# Fitting a nanobody to a haloacid dehalogenase-like hydrolase

How does a protein grip a surface that is part oily and part polar? The site on this haloacid dehalogenase-like hydrolase from Mycosphaerellales mixes tyrosines, methionines and glutamates across helices and a short loop. A binder must cover the nonpolar patches while satisfying the polar groups it takes away from water.

All structures here are predicted, and the verdicts on binding are computed from their interfaces, not measured.

Target sequence: MATSEKNVVFDVVGTLVGYEVLNEAIDKRMGDRLRAQGIEPSFMGYTWIEVAEREYTYLSMSGKYVTFAGCFEQLFWRILFKAGIVNARDFASTDDLTYIMEEGYMKLQLRPGAS

Starting nanobody: EVQLLESGGGLVQAGDSLRLSCAASGRTDSIYGIGWFRQAPGKEREFVAAIFWLEPDNYYADSVKGRFTISRDNAKNTVYLQMNSLKPEDTAIYYCAADTKKFAYTVDPAEDYDYWGQGTQVTVSS

Predicted complex (target, then binder):
């Protein structure tokens, strides 16, 4: 089954295909800090998406107006905690989150070759 | 800036269908989502439906779910609201609204939309 190879195409439930832009943003902003804790940025990105998809599915069955983007953004701190970073608010900041949302998440839709 | 123009409203009978259009012009590359709202006489404006470019799903108020369908024609910079099985309680002025602020957490607060059309009247007689 062929999937989009160069052009990242969001399917119905999200961004499972071609999320390297997100992983690159995490790496660029937080990669050294994450690796110092034994955490690969790509695993954080994968885990973050997987948890967001599950949480969003649950919320859309019970609360109809919450966006996937909002759900994804809210989970940042819990993902850090689940990765083993006990004091996530000492480790990262809202500026880190803002960078990743703008340079990673938002750019999943804007990948080249989508014209 | 962004300009929005609704069309397709009119007078119909209960059970009929109408298709509303929201044509966008100007800085349309700044639009991340379009919502439809409606306001009946003497009532507050209420959310009807929304479509967002970065979201996997479209969103509908419970009162219209299953009857209304929101869709997008990117080539024409136009969003449509297909309204089937219309009821007298659907009578209202329908407005389309654009979100240009990127990160919508929820889709139903009218204050999160920064550009608005003039509205189109839909009247459903019994």
């Amino acid at each position: 089954m062929a999937t989009s190879e160069k052009n990242v195409v969001f399917d119905v439930v999200g961004t499972l295909v071609g999320y390297e832009v997100l992983n690159e943003a995490i790496d660029k902003r937080m990669g050294d800090r994450l690796r110092a804790q034994g955490i690969e940025p790509s695993f954080m990105g994968y885990t973050w998406i997987e948890v967001a998809e599950r949480e969003y599915t649950y919320l859309s069955m019970s609360g109809k107006y919450v966006t996937f983007a909002g759900c994804f953004e809210q989970l940042f701190w819990r993902i850090l905690f689940k990765a083993g970073i006990v004091n996530a608010r000492d480790f990262a900041s809202t500026d880190d989150l803002t960078y990743i949302m703008e340079e990673g998440y938002m750019k999943l839709q804007l990948r080249p070759g989508a014209s | 800036e962004v300009q929005l123009l609704e069309s397709g409203g009119g007078l119909v009978q209960a059970g009929d269908s109408l298709r509303l259009s929201c044509a966008a012009s100007g800085r349309t590359d700044s639009i991340y989502g379009i919502g439809w709202f409606r306001q009946a006489p003497g009532k507050e404006r209420e959310f009807v439906a929304a479509i967002f470019w970065l979201e996997p799903d479209n969103y509908y108020a419970d009162s219209v779910k299953g009857r209304f369908t929101i869709s997008r024609d990117n080539a024409k910079n136009t969003v449509y609201l297909q309204m089937n099985s219309l009821k007298p309680e659907d009578t209202a002025i329908y407005y389309c609204a654009a979100d240009t602020k990127k990160f919508a957490y929820t889709v139903d607060p009218a204050e999160d939309y920064d550009y608005w059309g003039q509205g189109t009247q839909v009247t459903v007689s019994s």

Numbering runs sequentially along each chain, with no antibody scheme. The nanobody engages the site mainly through its CDR2 and CDR3 loops, while its framework residue F47 rests against target Y65. Every substitution is in the binder, and each design is built from and compared with the current lead, initially the starting nanobody.

## E55->Y

What happens when a CDR2 glutamate becomes tyrosine? E55->Y is predicted to impair binding severely. Binder E55 lies against target T67 and F68 and hydrogen-bonds to the backbone of F68 and A69. The variant has no reliable pose, plausibly because a bulky ring cannot replace a carboxylate that accepts bonds from backbone NH groups.

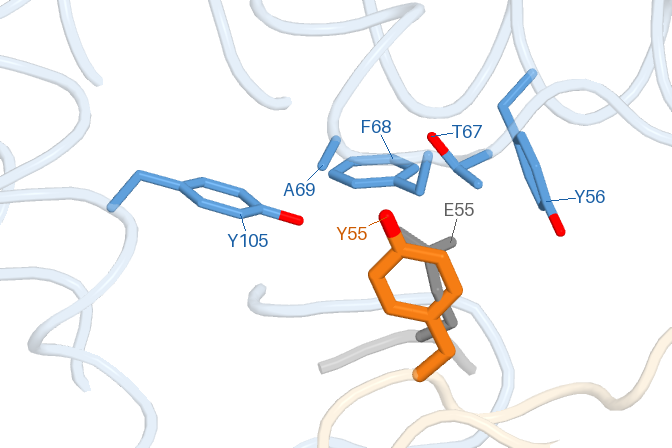
E55->Y laid onto the earlier pose near target T67, F68 and A69, with the old side chain gray, the new one orange and target residues blue. Throughout, dashed lines are the polar contacts of just the one model drawn; the text follows the consensus of the predictions, so the two can differ.

## W53->L/L54->Y/D57->N/Y105->R

How do three CDR2 substitutions and one in CDR3 fare together? W53->L/L54->Y/D57->N/Y105->R outperforms the starting nanobody in silico and becomes the current lead.

Binder R105 gives up the tyrosine's contacts with target V66, G70 and Q74, but keeps the backbone bonds to T67 and forms a salt bridge with E73. Binder Y54 covers target M106, as leucine did, and adds a backbone hydrogen bond to the target's Y105. Binder N57 retains the hydrogen bond to target Y56, L53 only grazes target Q109, and the backbones of binder Y60 and D62 now bond to target Y65. The new polar pairings may help, but no single substitution can take the credit.

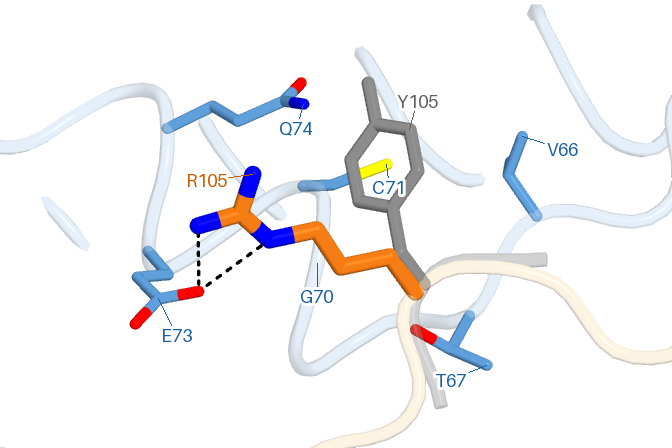
Y105->R beside target V66, T67, G70, E73 and Q74.

## F103->I

Can isoleucine stand in for a CDR3 phenylalanine? With F103->I, predicted affinity decreases sharply. The binder's ring sits among target A69, M101, Y105 and M106, whereas the variant cannot be placed with confidence. Isoleucine is hydrophobic too, but its shorter, branched shape probably fills this patch poorly.

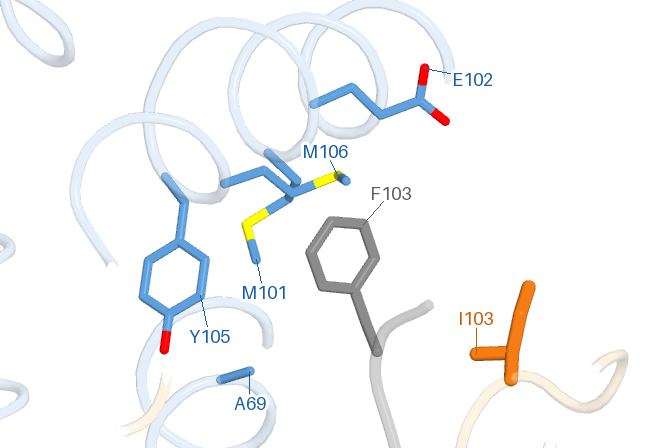
F103->I overlaid on the earlier pose, with target A69, M101, Y105 and M106.

## L53->F

What does a phenyl ring do at position 53 of CDR2? L53->F is predicted to bind more weakly. Both side chains merely brush target Q109, while binder N57 loses its hydrogen bond to target Y56. The effect may be indirect, since the contacts at 53 do not explain it.

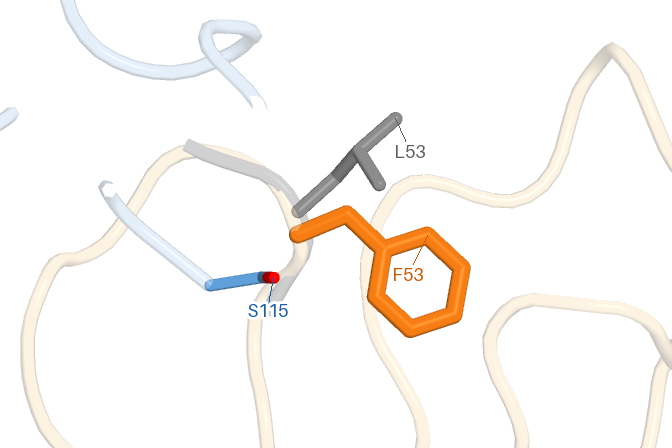
L53->F, shown with target S115.

## F103->N

How does a small amide behave at 103? F103->N is predicted to be strongly deleterious, and no dependable pose emerges. Asparagine lacks the ring's broad surface and would probably be poorly solvated between target M101 and M106.

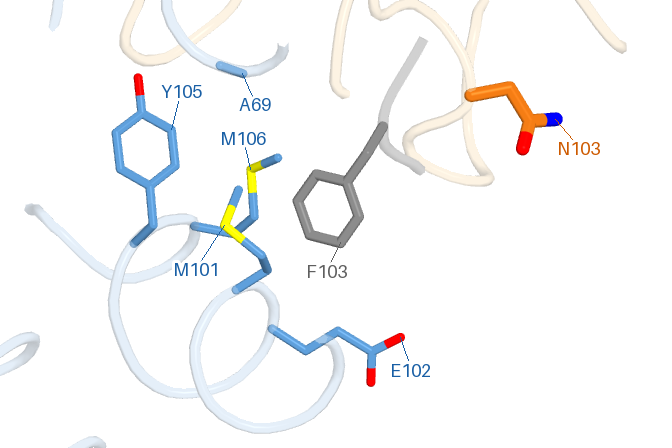
F103->N near target A69, M101, Y105 and M106.

## Y59->N/K102->R

What follows from an amide in CDR2 and an arginine in CDR3? Y59->N/K102->R underperforms the current lead in silico. Binder R102 preserves the lysine's salt bridge to target E102 and its contact with M106. Binder N59, however, loses the tyrosine's hydrogen bond and packing with target Y56, and only skims Y65 and V66. The bonds from binder Y60 and D62 to target Y65 also disappear. Shortening residue 59 seems the likelier cause, though the pair is not separated.

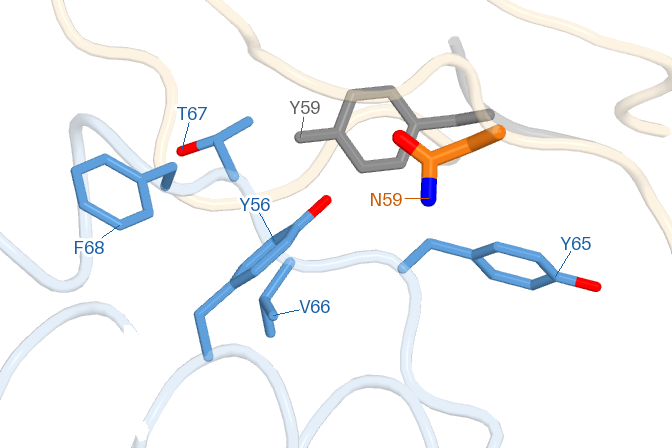
Y59->N with target Y56, Y65, V66 and T67.

## A104->P

What if the residue after F103 becomes proline? Predicted affinity increases with A104->P, making this design the current lead. The binder keeps its backbone hydrogen bond to target T67, and the proline ring now packs against that threonine as well. Proline also restricts backbone rotation, so it may hold CDR3 close to its bound shape.

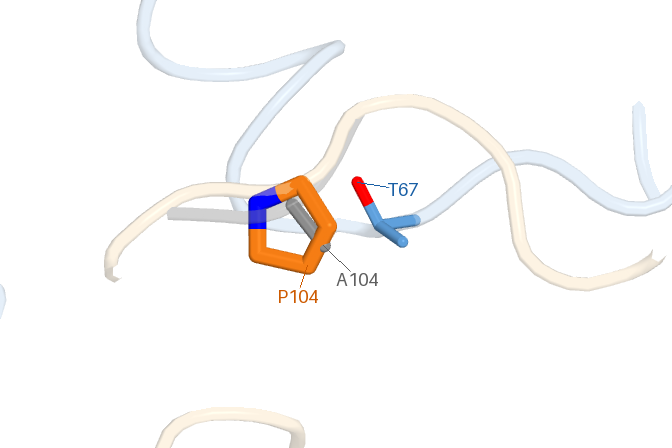
A104->P next to target T67.

## R105->Y

How does the original tyrosine at 105 perform in this setting? R105->Y is predicted to impair binding. The ring covers target V66, G70, C71 and Q74 and keeps the backbone pairing with T67, but the salt bridge to E73 is gone. Binder P104 also loses its packing on target T67, and binder F103 its contact with target E102. Perhaps the rigid ring gains its surface by displacing its neighbours.

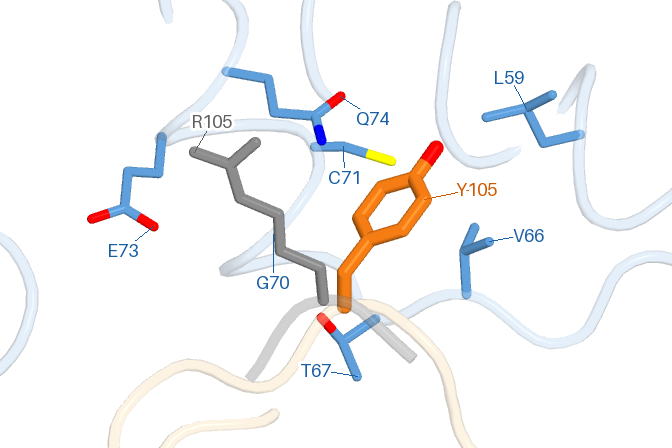
R105->Y among target V66, T67, G70, C71, E73 and Q74.

## Y54->A/N57->D/N58->L/F103->Y

What comes of reworking CDR2 while adding a hydroxyl at 103? Y54->A/N57->D/N58->L/F103->Y is predicted to bind far more weakly and yields no trustworthy pose. Alanine removes the binder ring that covers target M106, and the hydroxyl at 103 may crowd a largely nonpolar patch. Binder N57 bonds to target Y56 and N58 is peripheral, but the four effects cannot be untangled.

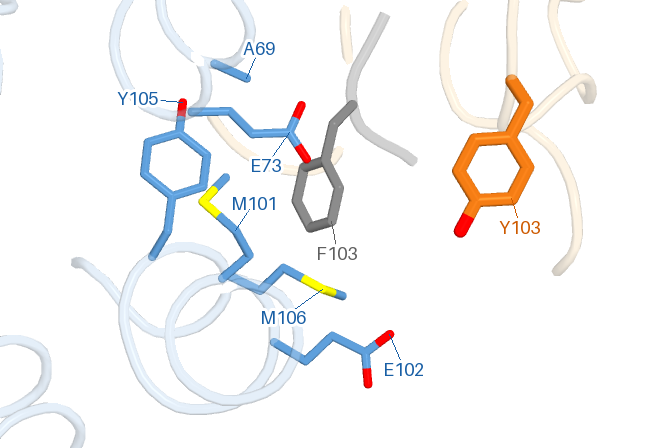
F103->Y superposed on the earlier pose, with target A69, M101, Y105 and M106.

## Y54->E/N57->S/F103->Y/R105->Y

How do two CDR3 tyrosines combine with glutamate and serine in CDR2? Y54->E/N57->S/F103->Y/R105->Y greatly underperforms in silico, with its placement left uncertain. Binder E54 would bring a charge beside target M106, and S57 may be too short to reach target Y56. R105->Y is already unfavorable alone, so F103->Y cannot be judged separately.

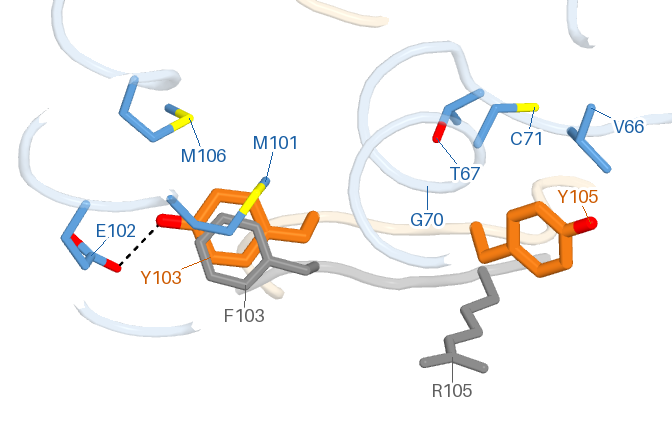
R105->Y and F103->Y near target V66, T67, G70, M101 and M106.

## F103->L

Does leucine serve at 103? Predicted affinity decreases steeply with F103->L, and the model finds no convincing pose. In the current lead, the ring touches target A69, M101, E102, Y105 and M106. Together with the isoleucine and asparagine results, this suggests that the patch needs a broad, flat side chain, and that hydrophobicity alone is insufficient.

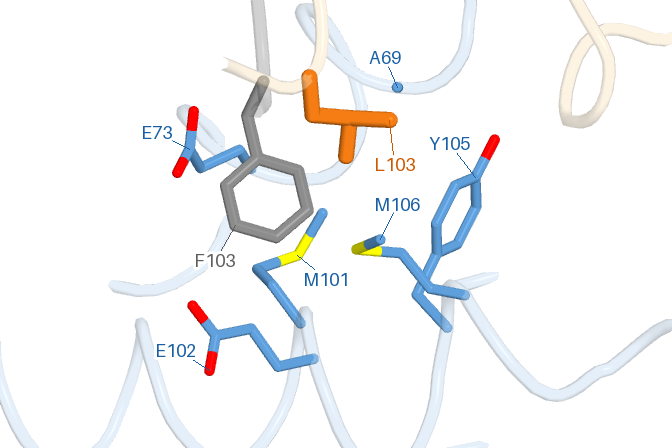
F103->L with target A69, M101, E102, Y105 and M106.

## L53->E/N58->Y

What about an acid at 53 and a ring at 58? L53->E/N58->Y is predicted to be highly deleterious. Binder L53 has no consistent target contact, N58 only grazes target G113 and A114, and the variant has no secure pose. The contacts offer little explanation, though an altered CDR2 shape is possible.

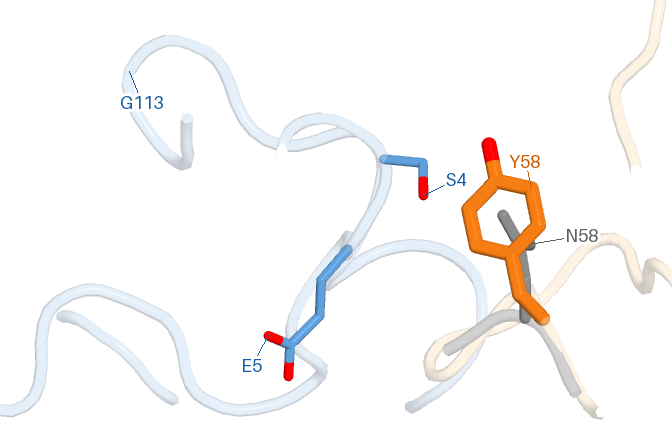
N58->Y near target S4, E5 and G113.

## Y54->R/F103->P/P104->R/D108->S

What happens when proline moves back one position amid other substitutions? Y54->R/F103->P/P104->R/D108->S is predicted to impair binding drastically, leaving the docking unresolved. The binder loses both rings that cover target M106, the proline against target T67 and the aspartate against target Y65. Losing F103 could suffice, given the single substitutions there.

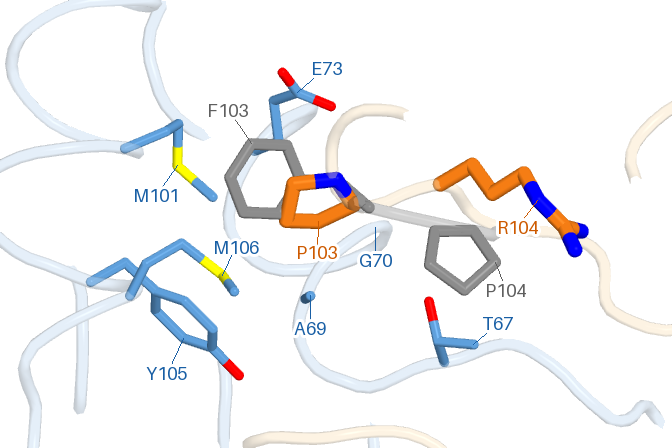
F103->P and P104->R with target T67, A69, M101, Y105 and M106.

## Y54->R/Y59->R/K102->D/R105->M

How does the interface respond to redistributed charge? Y54->R/Y59->R/K102->D/R105->M is predicted to bind much more weakly, and no credible pose is found. The binder gives up the tyrosines facing target M106 and Y56, along with its salt bridges to target E102 and E73. Binder D102 may even repel target E102, but nothing isolates that effect.

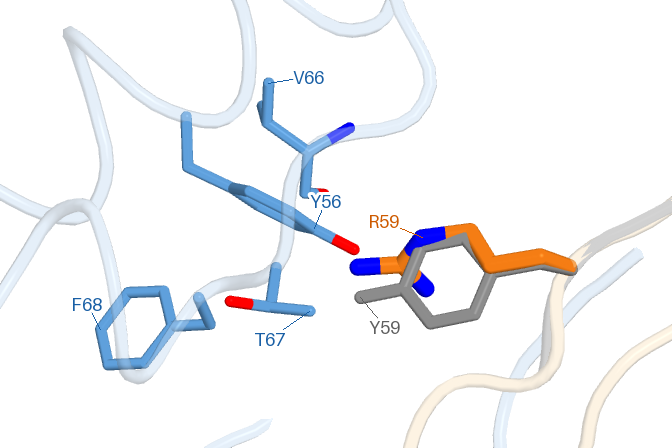
Y59->R laid onto the earlier pose beside target Y56, V66, T67 and F68.

## Y59->K/R105->M

What do lysine at 59 and methionine at 105 do as a pair? Y59->K/R105->M is predicted to improve binding and becomes the current lead.

Binder K59 keeps a hydrogen bond to target Y56 and adds one to the backbone of V66, which suits a long side chain tipped with a donor. Binder M105 trades the salt bridge with target E73 for packing on V66, G70 and C71, while retaining the backbone pairing with T67. The pose shifts: binder T106 settles against target Y65 and V66, and binder Y60 and D62 release target Y65.

The E73 salt bridge thus appears dispensable. Flexible methionine may fit where tyrosine is awkward, although the credit belongs to the pair.

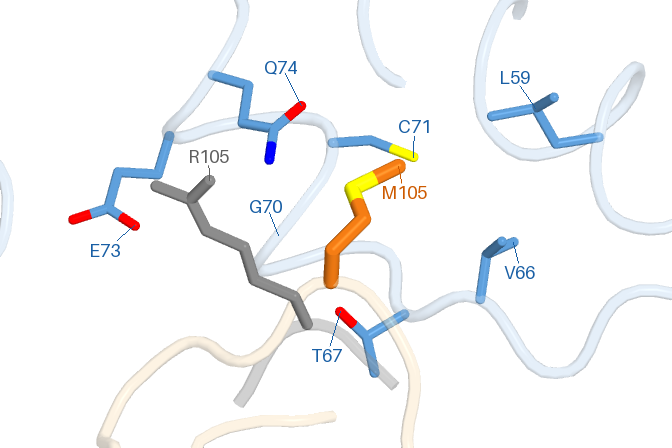
R105->M among target V66, T67, G70, C71 and E73.

## L53->W

What does restoring tryptophan at 53 do? L53->W is predicted to be neutral, so the current lead keeps leucine. Neither residue makes a lasting target contact. Bulk alone is therefore unlikely to explain the earlier phenylalanine result.

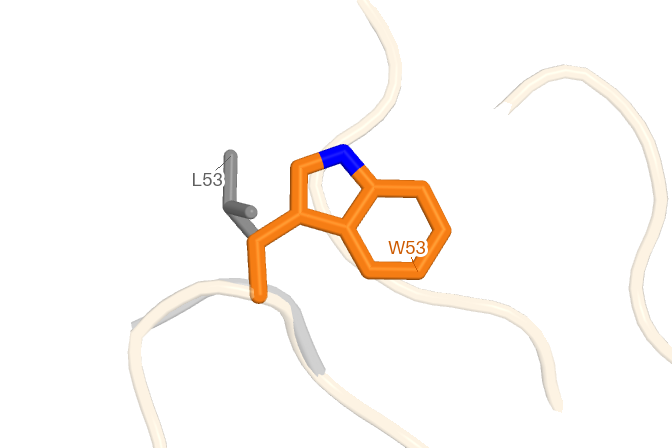
L53->W, with no target residue close enough to be drawn.

## E55->L/V107->M

Can leucine at 55 and methionine at 107 be accommodated? E55->L/V107->M underperforms by a wide margin in silico and lacks a well-defined pose. Leucine cannot make binder E55's hydrogen bonds to the backbone of target F68 and A69. Binder V107 pairs with target Y65 through its backbone, which methionine could in principle preserve, so position 55 is the stronger suspect.

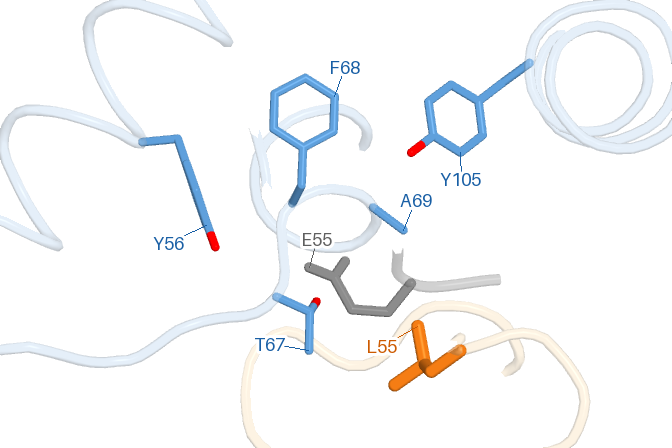
E55->L beside target T67, F68 and A69.

## Y54->N/T106->D/V107->M/D108->A

What results from rewriting three consecutive CDR3 residues along with position 54? With Y54->N/T106->D/V107->M/D108->A, predicted affinity decreases dramatically and the pose becomes unreliable. Binder residues 106 to 108 run along target Y65, with T106 also touching V66, so an aspartate at 106 may bury a charge. Asparagine at 54 would also cover less of target M106. Either could contribute.

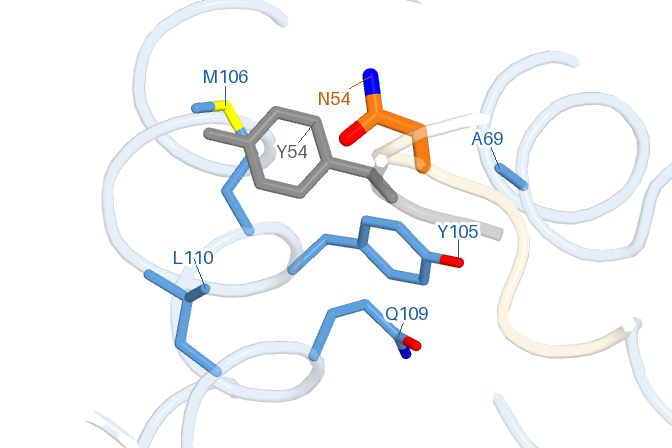
Y54->N overlaid on the earlier pose near target Y105, M106, Q109 and L110.

## What this target wants from a binder

The best design is the lead reached with Y59->K/R105->M. Relative to the start it carries W53->L/L54->Y/D57->N/Y59->K/A104->P/Y105->M, and it is predicted to bind far more tightly, with a confidently modelled interface.

Final sequence: EVQLLESGGGLVQAGDSLRLSCAASGRTDSIYGIGWFRQAPGKEREFVAAIFLYEPNNKYADSVKGRFTISRDNAKNTVYLQMNSLKPEDTAIYYCAADTKKFPMTVDPAEDYDYWGQGTQVTVSS

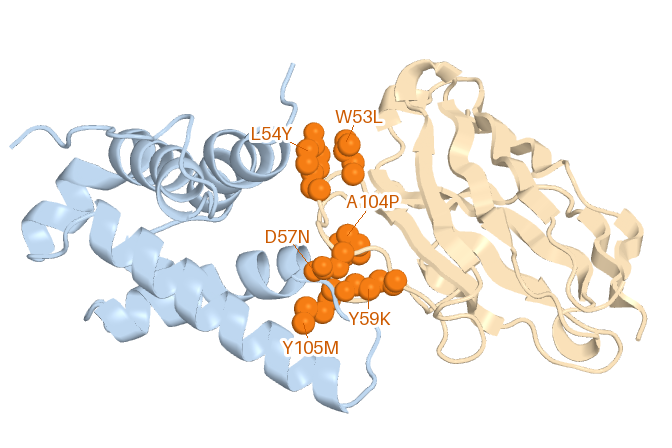
The final complex, with the target pale blue, the binder pale orange and side chains that differ from the start as orange spheres.

The predictions most clearly favor keeping two binder anchors: F103, spread across target A69, M101, Y105 and M106, and E55, bonded to the backbone of target F68 and A69. They also favor a CDR3 that follows the target's Y65 to T67 loop through backbone hydrogen bonds, with proline at binder position 104.

Support for the other positions comes from combined substitutions. The favored binder has flexible, nonpolar methionine at 105, hydrogen-bonding N57 and K59 facing target Y56, Y54 over target M106, and a positive charge at 102 opposite target E102.

The predictions argue against aliphatic or small polar replacements for binder F103, against losing the carboxylate at 55, and against tyrosine in place of arginine at 105. Even marginal positions deserve care: 53 accepts leucine or tryptophan, yet phenylalanine there lowers predicted affinity.